Researcher: The site on this GXWXG domain-containing protein from Dikarya mixes methionines, leucines and prolines with polar and charged groups. How does a helical minibinder cover the greasy parts without stranding polar atoms away from water?

The target is: MTEATEQQHPLPSTSSRGPHKAFLSLTERDGTVPEPEIAAVFSELAPITDPSFMFGEWTGGSFENDHPSHAQLKSLNWAGKTFRSEDDVDPMVVYDAEGKRTWLEMMGNARLREVKLFGKSSISMVYDKHPIIDQFRYVTDDLVAGAMDMKPSMNGRVYYFYLKRNSPKKL

The starting binder is: MSEEELEQRREELIFWYQILLSFLQDLADAADNPSSSSPKKIRDEARIIRKFAKVFLKQLRDFIRAEREVRRRRRRR

Predicted starting complex, target first:
């Protein structure tokens, strides 16, 4: 065996018992996932500190609950997000009539910044046109959790979602 | 639903309505700039806006129903 006594470990997503495993379990649930349950797990997730971690195309996922954002994203045929650089982000990518990913121009562009929200600082997406900040947290190298902050405040109601990387990092 | 939750739902409706208005402005701007906006783009955007508006209307109807229930409980005190 080539593994020594060093600190080297395989990817933590396969051996972790922390909040990333809990979040993965929520994404796989067949039924309703209440917002407070998601919030509890999200609060424990590690921040993302390197904006280049987000670069690339991501496919969006949501949780079955009664948050109105869930219905609106479905109405837009939401596909996900595309991050080209810190200052060049397509925050709303949708499937067109032919099933192809396309930027929904009506939602505008966005940028990445580190923002303190929900008790931690983490890489977040700030919309150019709308008073929305989406904070991201680490789950695996190919999965992030997202939480939407709206203005005006929704008095503790938060839309939670997740993004799966379209081209998994490495191999 | 509590009175506090009802107020929260009201703020959510206002937020989504502001998004709808922004979409309508983008459509108007596209119509005013025909050299950069094809008829297909305008039709596609209009269809998206209509779907968004239908969902908004459902959310508004749900809110009105909830408001009536809160008023009914208040009157029974």
């Amino acid at each position: 065996m080539t593994e020594a006594t060093e600190q080297q470990h395989p990817l933590p997503s396969t051996s972790s018992r922390g909040p990333h495993k809990a979040f993965l379990s929520l994404t796989e649930r067949d039924g309703t996932v209440p917002e407070p349950e998601i919030a509890a797990v999200f609060s424990e997730l590690a921040p993302i500190t390197d904006p280049s971690f987000m670069f690339g195309e991501w496919t969006g996922g949501s949780f079955e609950n009664d948050h109105p954002s869930h219905a609106q994203l479905k109405s837009l045929n939401w596909a996900g997000k595309t991050f080209r650089s810190e200052d060049d982000v397509d925050p709303m990518v949708v499937y067109d009539a032919e099933g192809k990913r396309t930027w929904l121009e009506m939602m505008g562009n966005a940028r990445l910044r580190e923002v303190k929200l929900f008790g931690k600082s983490s890489i977040s997406m700030v919309y150019d046109k709308h008073p929305i900040i989406d904070q991201f947290r680490y789950v695996t190298d190919d999965l992030v959790a997202g939480a939407m902050d709206m203005k005006p405040s929704m008095n503790g109601r938060v839309y939670y979602f997740y993004l799966k990387r379209n081209s998994p990092k490495k191999l | 639903m509590s009175e506090e939750e009802l107020e929260q739902r009201r703020e959510e409706l206002i937020f989504w309505y502001q998004i709808l208005l922004s979409f309508l402005q983008d459509l108007a701007d596209a119509a005013d700039n025909p050299s950069s906006s094809s008829p297909k783009k305008i039709r596609d955007e209009a269809r998206i806006i209509r779907k968004f508006a239908k969902v908004f209307l459902k959310q508004l109807r749900d809110f009105i129903r909830a408001e009536r229930e809160v008023r009914r409980r208040r009157r029974r005190r």

Modeller: Every structure and every verdict on binding here is a computed prediction, not a measurement. Edited residues belong to the binder, and the partners they touch belong to the target.

Researcher: In helix 1, Glu11 rests against target Pro152. Should p.Glu11Asn be considered a downgrade from the start?

Modeller: No, it is predicted to be a lateral move, and is not kept. Asn11 only grazes Ser153, while binder Phe23 gains Leu76. The glutamate seems dispensable.

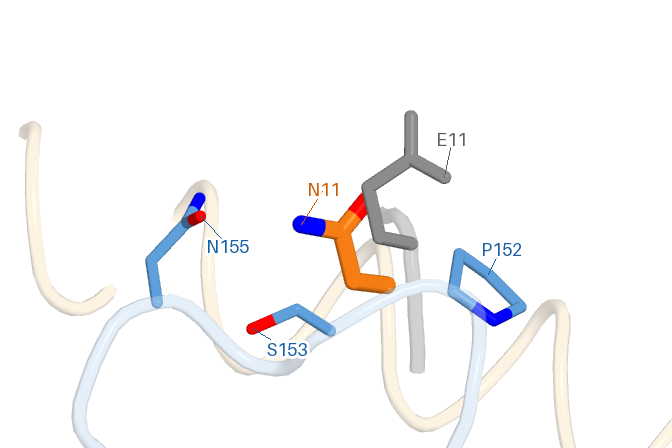
The p.Glu11Asn edit near Pro152, Ser153 and Asn155, with the old side chain gray, the new one orange and target residues blue. Only one of the repeated predictions is pictured each time, with dashes for its possible hydrogen bonds; the text counts only contacts that most of the models share.

Researcher: Ile19, in helix 1, lies against target His130. Is p.Ile19His expected to weaken binding?

Modeller: Yes, predicted binding falls sharply. His19 keeps that contact and even hydrogen-bonds to His130, but this may not repay the cost of burying a polar ring.

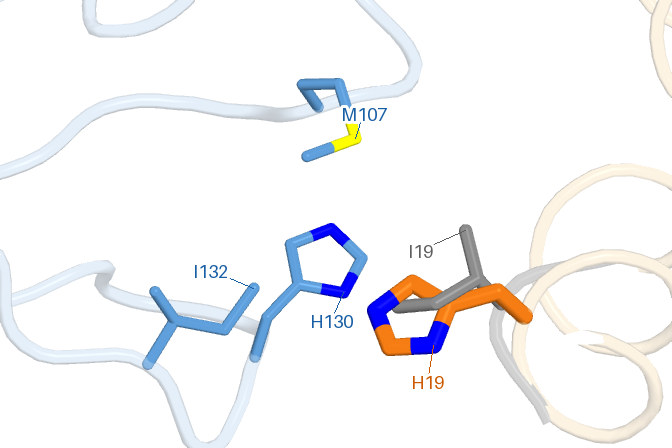
The p.Ile19His edit with target Met107, His130 and Ile132.

Researcher: Phe23, in helix 1, touches target Met106 and Met107. Should p.Phe23Tyr go into affinity maturation?

Modeller: No, it is predicted to undermine binding severely. No reliable bound arrangement emerges, so I can only guess that the hydroxyl suits this greasy patch poorly.

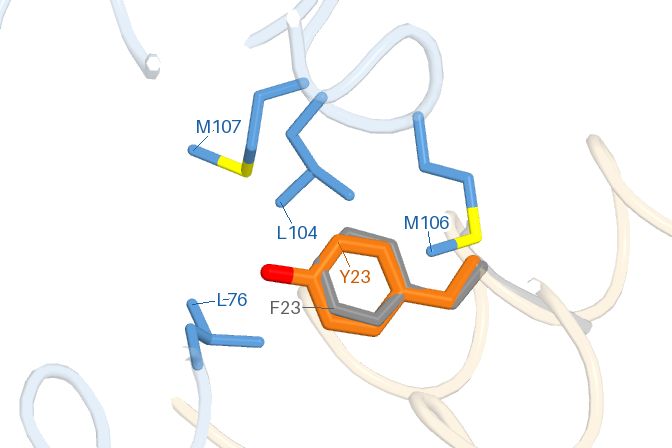
The p.Phe23Tyr edit with target Leu76, Leu104, Met106 and Met107.

Researcher: One mutant combines p.Ile19Thr with p.Lys41Ala, p.Phe52Glu and p.Val55Ile in helix 2. Ile19 meets target His130, Lys41 pairs with Glu105, Phe52 covers Gln72 and Leu76, and Val55 touches Ala71, Gln72 and Ser75. Is it a downgrade?

Modeller: Yes, a large predicted one, with no trustworthy placement. Removing a salt bridge and putting charge beside a leucine could both hurt, but the blame cannot be divided.

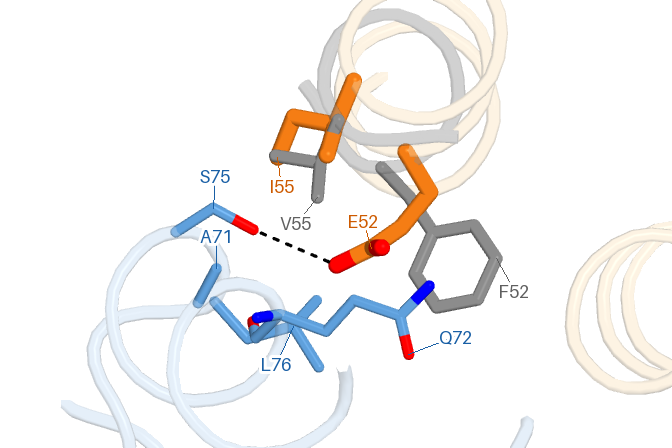
The p.Phe52Glu and p.Val55Ile edits with target Ala71, Gln72, Ser75 and Leu76.

Researcher: Does p.Ile19Asn, replacing the isoleucine against target His130, weaken modelled binding?

Modeller: Yes, greatly, and the complex becomes uncertain. Alongside the histidine result, this suggests that position 19 needs a nonpolar side chain.

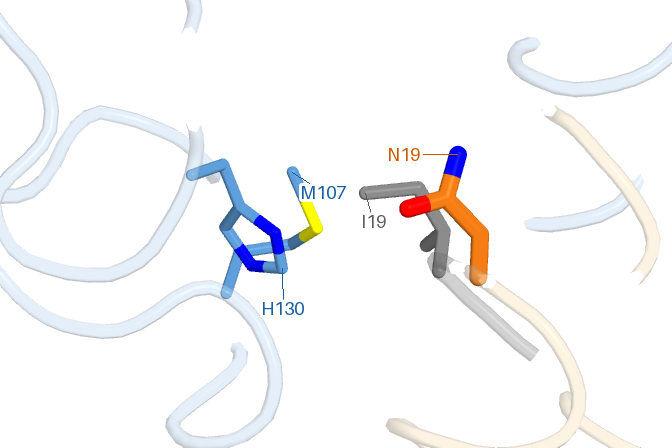
The p.Ile19Asn edit with target Met107 and His130.

Researcher: Asp26, in helix 1, touches target Met106 and forms a salt bridge with Lys129. Should p.Asp26Ser go forward?

Modeller: It is optional, since predicted binding hardly moves, and Asp26 stays. Ser26 still touches Met106 and hydrogen-bonds to Lys129, perhaps replacing the charge pair adequately. Binder Ile48 also gains Leu76.

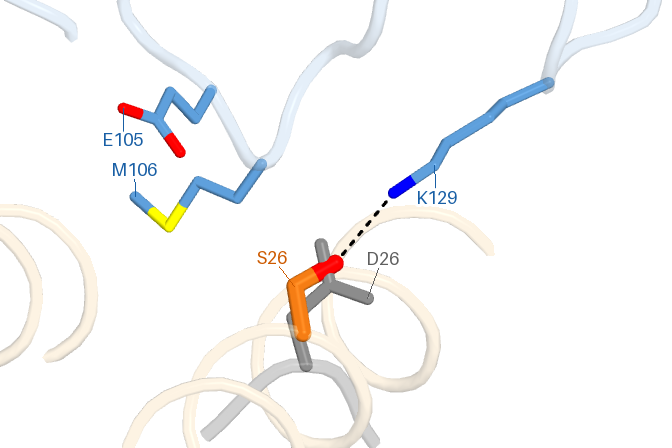
The p.Asp26Ser edit with target Glu105, Met106 and Lys129.

Researcher: Glu45, in helix 2, leans on target Met106. Is p.Glu45Met a downgrade?

Modeller: No, it is a predicted upgrade and becomes the best design so far. Met45 touches the same residue, and a flexible nonpolar chain is probably a better neighbour for methionine than a carboxylate is.

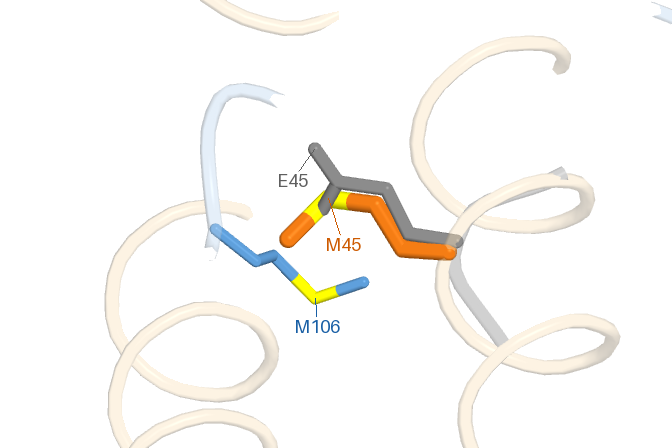
The p.Glu45Met edit with target Met106.

Researcher: Met45 now meets target Met106, while Glu12 in helix 1 touches Met150 and engages both the charge and backbone of Arg157. Do p.Glu12Lys and p.Met45Leu together weaken predicted binding?

Modeller: Yes, by a wide margin. Leu45 retains Met106. Lys12 hydrogen-bonds to His67 and touches Pro68 and Met154, but brings positive charge near Arg157. Repulsion is plausible, though neither edit is isolated.

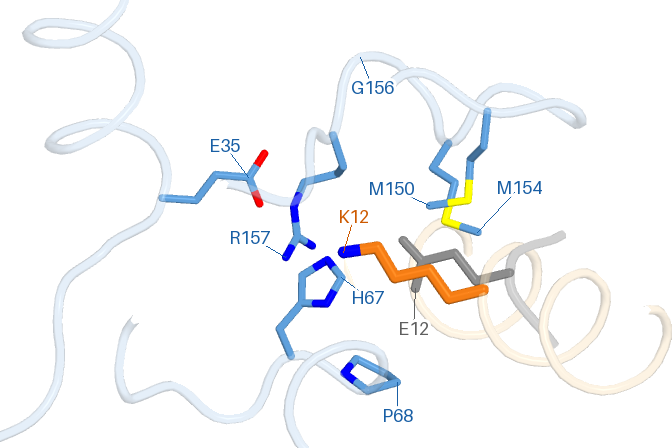
The p.Glu12Lys edit with target His67, Pro68, Met150, Met154 and Arg157.

Researcher: Along helix 1, Glu4 has no steady partner, Gln8 meets target Gly156, Glu11 brushes Pro152, and Phe23 covers Met106 and Met107. Should p.Glu4Leu, p.Gln8Met, p.Glu11Tyr and p.Phe23Tyr advance together?

Modeller: No, they are expected to undermine binding. Leu4 grazes Asn155, Met8 meets Asn155 and Gly156, Tyr11 rests on Pro152, and Tyr23 keeps both methionines. These contacts do not explain the loss, although Tyr23 is suspect, having fared badly alone.

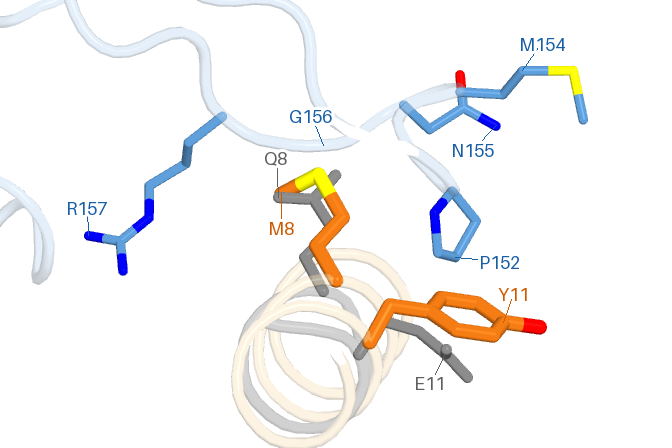
The p.Gln8Met and p.Glu11Tyr edits with target Pro152, Asn155 and Gly156.

Researcher: In helix 1, Ser22 skims target Lys129 and His130, and Asp26 engages Met106 and Lys129. In helix 2, Lys51 brushes Ser75, and Phe52 covers Gln72 and Leu76. Is combining p.Ser22Arg, p.Asp26Glu, p.Lys51Tyr and p.Phe52Tyr a downgrade?

Modeller: Yes, a steep predicted one, leaving no dependable complex to inspect. Every replacement is larger, so crowding is possible, but the cause is unresolved.

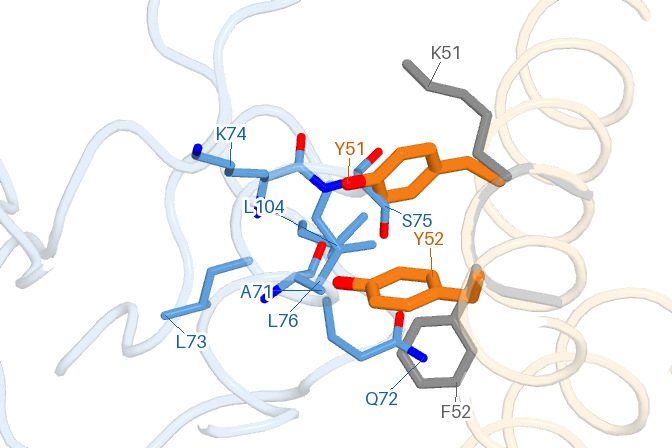
The p.Phe52Tyr and p.Lys51Tyr edits, laid onto the earlier design's pose, with target Gln72, Ser75 and Leu76.

Researcher: Glu11 brushes target Pro152, and Phe15, a helical turn along, sits against Pro131, Ile132 and Met150. Do p.Glu11Asn and p.Phe15Leu weaken modelled binding?

Modeller: No, they are predicted to strengthen it, and both join the best design so far. Leu15 keeps the same partners, while Asn11 rests on Pro152 and hydrogen-bonds to the Ser153 backbone. Binder Glu5 pairs with Arg157, and binder Gln8 bonds to target Glu35 and Arg157. Asn11 alone looks neutral in the starting design, so leucine may fit better, or the edits may cooperate.

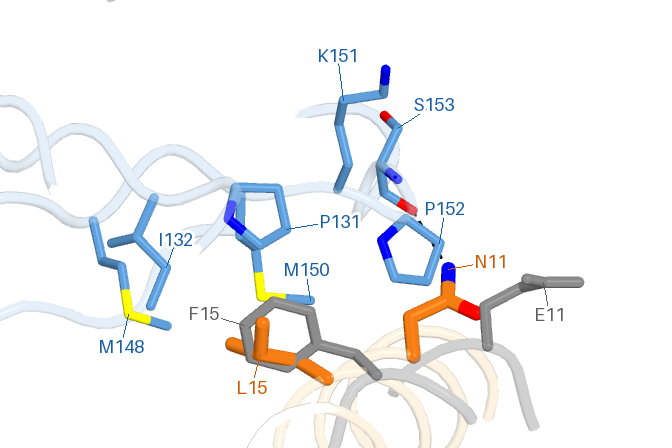
The p.Phe15Leu and p.Glu11Asn edits with target Pro131, Ile132, Met150, Pro152 and Ser153.

Researcher: Gln18 in helix 1 just reaches target Lys151, and Ile49 in helix 2 contacts Met106. Should p.Gln18Met with p.Ile49Phe enter affinity maturation?

Modeller: No, computed binding suffers badly. Neither new residue holds a steady contact, and the recent polar links from binder Glu5 and Gln8 vanish. The ring may not fit where isoleucine does, though Met18 could share the blame.

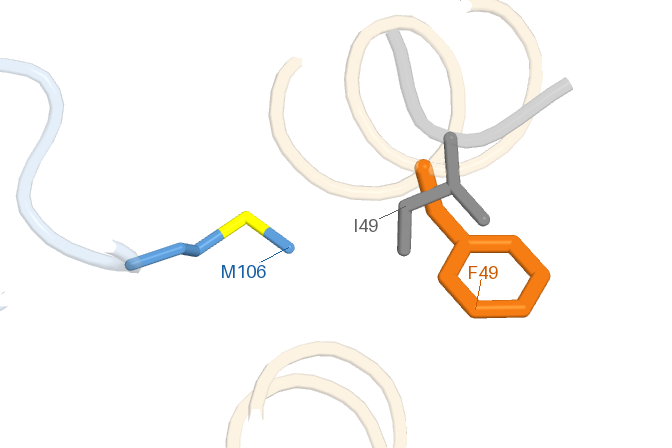
The p.Ile49Phe edit with target Met106.

Researcher: Ile64, in helix 2, has no lasting target contact. Is p.Ile64Ala a downgrade?

Modeller: No, the prediction is essentially level, and Ile64 stays. Alanine has no steady partner either, so this position probably lies outside the interface.

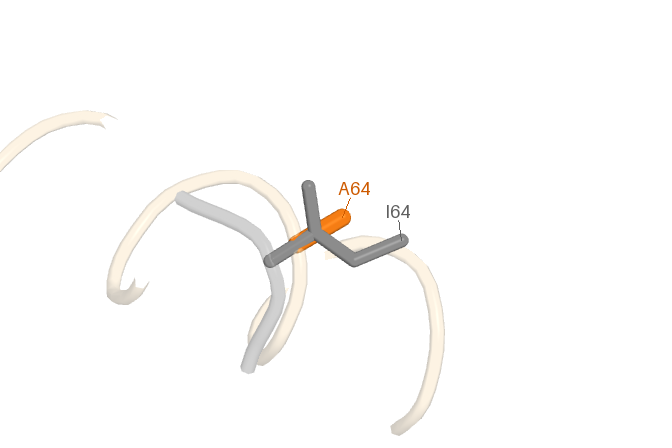
The p.Ile64Ala edit, with no target residue close enough to draw.

Researcher: Glu12 now hydrogen-bonds to target His67 and Ser69 and nestles against Pro68, Met150 and Met154. Does p.Glu12Asp weaken predicted binding?

Modeller: Yes, it does. Asp12 only skims His67, Pro68 and Met150, and those hydrogen bonds disappear. The charge is unchanged, so shorter reach is the likely problem.

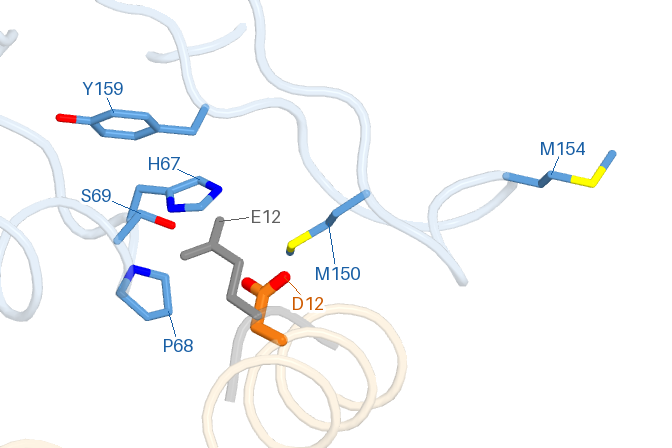
The p.Glu12Asp edit with target His67, Pro68, Ser69, Met150 and Met154.

Researcher: Glu12 holds that same network, Phe23 covers target Met106 and Met107, Lys51 meets Ser75, and Gln59 in helix 2 touches Pro68 and Ala71. Should p.Glu12Gln, p.Phe23Trp, p.Lys51Arg and p.Gln59Glu advance together?

Modeller: Yes, they are predicted to boost binding, and this mutant becomes the best design so far. Trp23 spans Leu76, Leu104, Met106 and Met107 and hydrogen-bonds to the Met106 backbone. Gln12 keeps Pro68, Met154 and a bond to Ser69, Arg51 bonds to the Ser75 backbone, and Glu59 grazes Pro68. Tryptophan's broad ring and NH donor may suit this patch, but no edit can be credited alone.

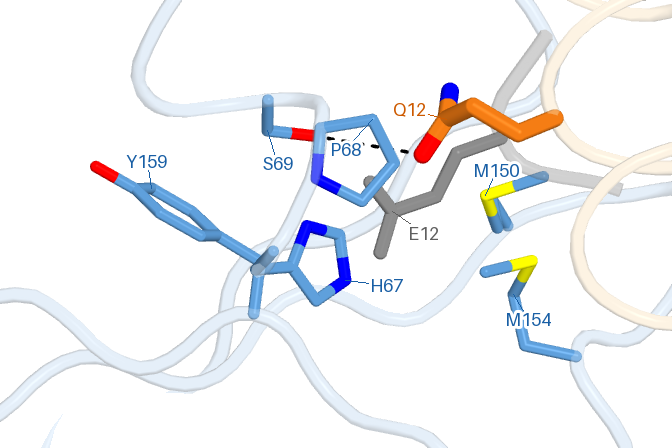
The p.Glu12Gln edit with target His67, Pro68, Ser69 and Met154.

Researcher: Trp16 in helix 1 lies over target Pro68 and Gln72, while Ala46 in helix 2 has no steady partner. Is p.Trp16Ala with p.Ala46Ser a downgrade?

Modeller: Yes, a predicted downgrade. Ala16 scarcely reaches Gln72, Ser46 gains no partner, and binder Phe52 loses its backbone hydrogen bond with Gln72. Lost ring coverage is a plausible cause, though serine could also destabilize its helix.

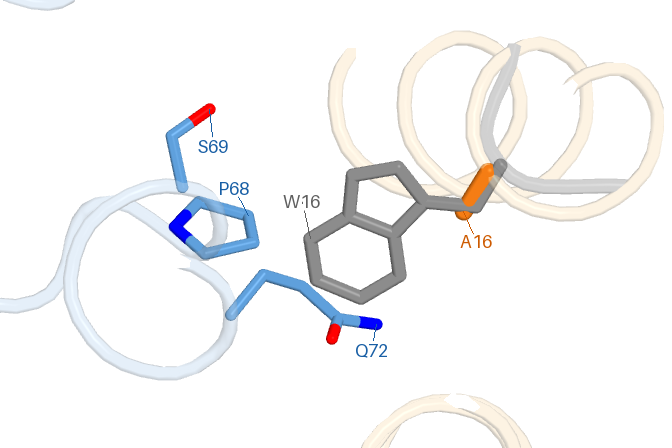
The p.Trp16Ala edit with target Pro68, Ser69 and Gln72.

Researcher: Arg9 in helix 1 brushes target Asp66, and Ile48 in helix 2 contacts Leu104 and Met106. Do p.Arg9Glu and p.Ile48Leu weaken modelled binding?

Modeller: Yes, the predicted loss is large. Yet Leu48 keeps both partners and adds Leu76, Glu9 grazes Pro68 and Arg157, and binder Glu7 gains a hydrogen bond to Asn155. The contacts do not account for this result.

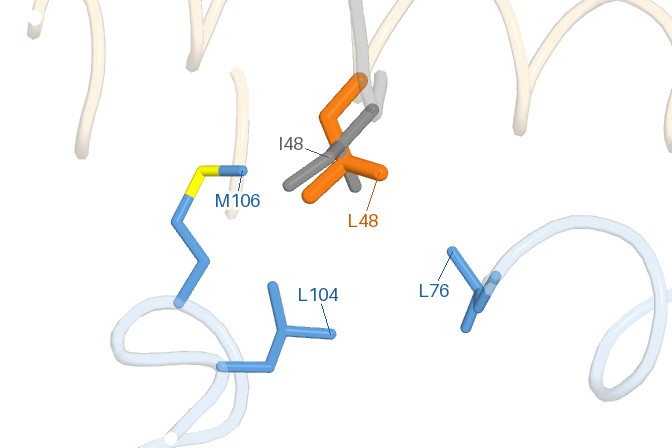
The p.Ile48Leu edit with target Leu76, Leu104 and Met106.

Researcher: Trp23 spans target Leu76, Leu104, Met106 and Met107. Should p.Trp23Asp go into affinity maturation?

Modeller: No, it is expected to undermine binding. Asp23 touches only Met106 and loses the backbone hydrogen bond. A small charged group probably covers this hydrophobic surface poorly.

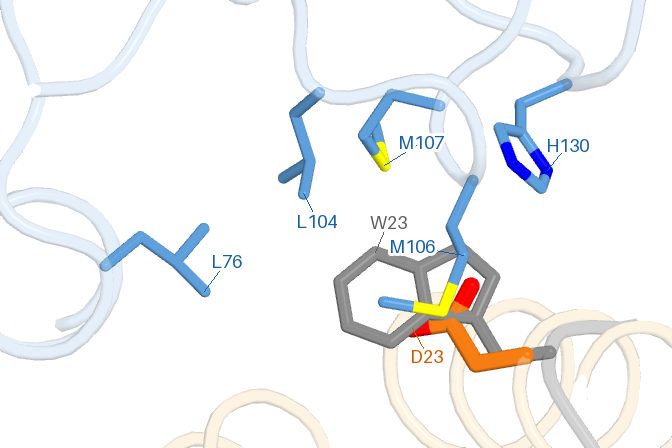
The p.Trp23Asp edit with target Leu76, Leu104, Met106 and Met107.

Researcher: Which design comes out best overall?

Modeller: The one carrying p.Glu11Asn, p.Glu12Gln, p.Phe15Leu, p.Phe23Trp, p.Glu45Met, p.Lys51Arg and p.Gln59Glu. It is predicted to bind far better than the start, with a confidently modelled interface.

Its sequence is: MSEEELEQRRNQLILWYQILLSWLQDLADAADNPSSSSPKKIRDMARIIRRFAKVFLKELRDFIRAEREVRRRRRRR

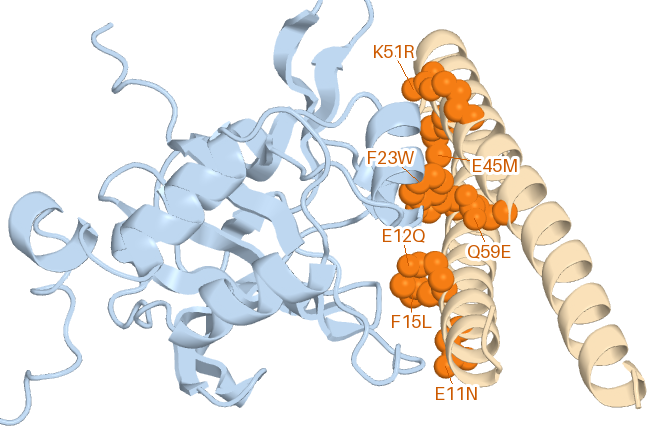
The whole final complex, with the target pale blue, the binder pale orange and side chains that differ from the start as orange spheres.

Researcher: What does this target want from a binder?

Modeller: The predictions favor nonpolar cover around target Met106, supplied by binder Trp23, Met45, Ile48 and Ile49. They also favor binder Leu15 against Pro131, Ile132 and Met150, nonpolar Ile19 against His130, and aromatic Trp16 and Phe52, with Val55, along the target helix bearing Gln72.

Among polar contacts, they favor glutamine or glutamate at binder position 12, long enough to reach Ser69. Binder Gln8, Asn11 and Arg51 bond to the target backbone, while Lys41 and Asp26 form salt bridges, although serine serves about as well at 26.

They disfavor polar residues at binder position 19, tyrosine or aspartate at 23, and aspartate at 12. Lys12, Ala16, Phe49, replacements of Phe52, and Glu9 with Leu48 also look risky, though that evidence comes only from combined edits. An added contact or hydrogen bond is not enough by itself to improve predicted binding.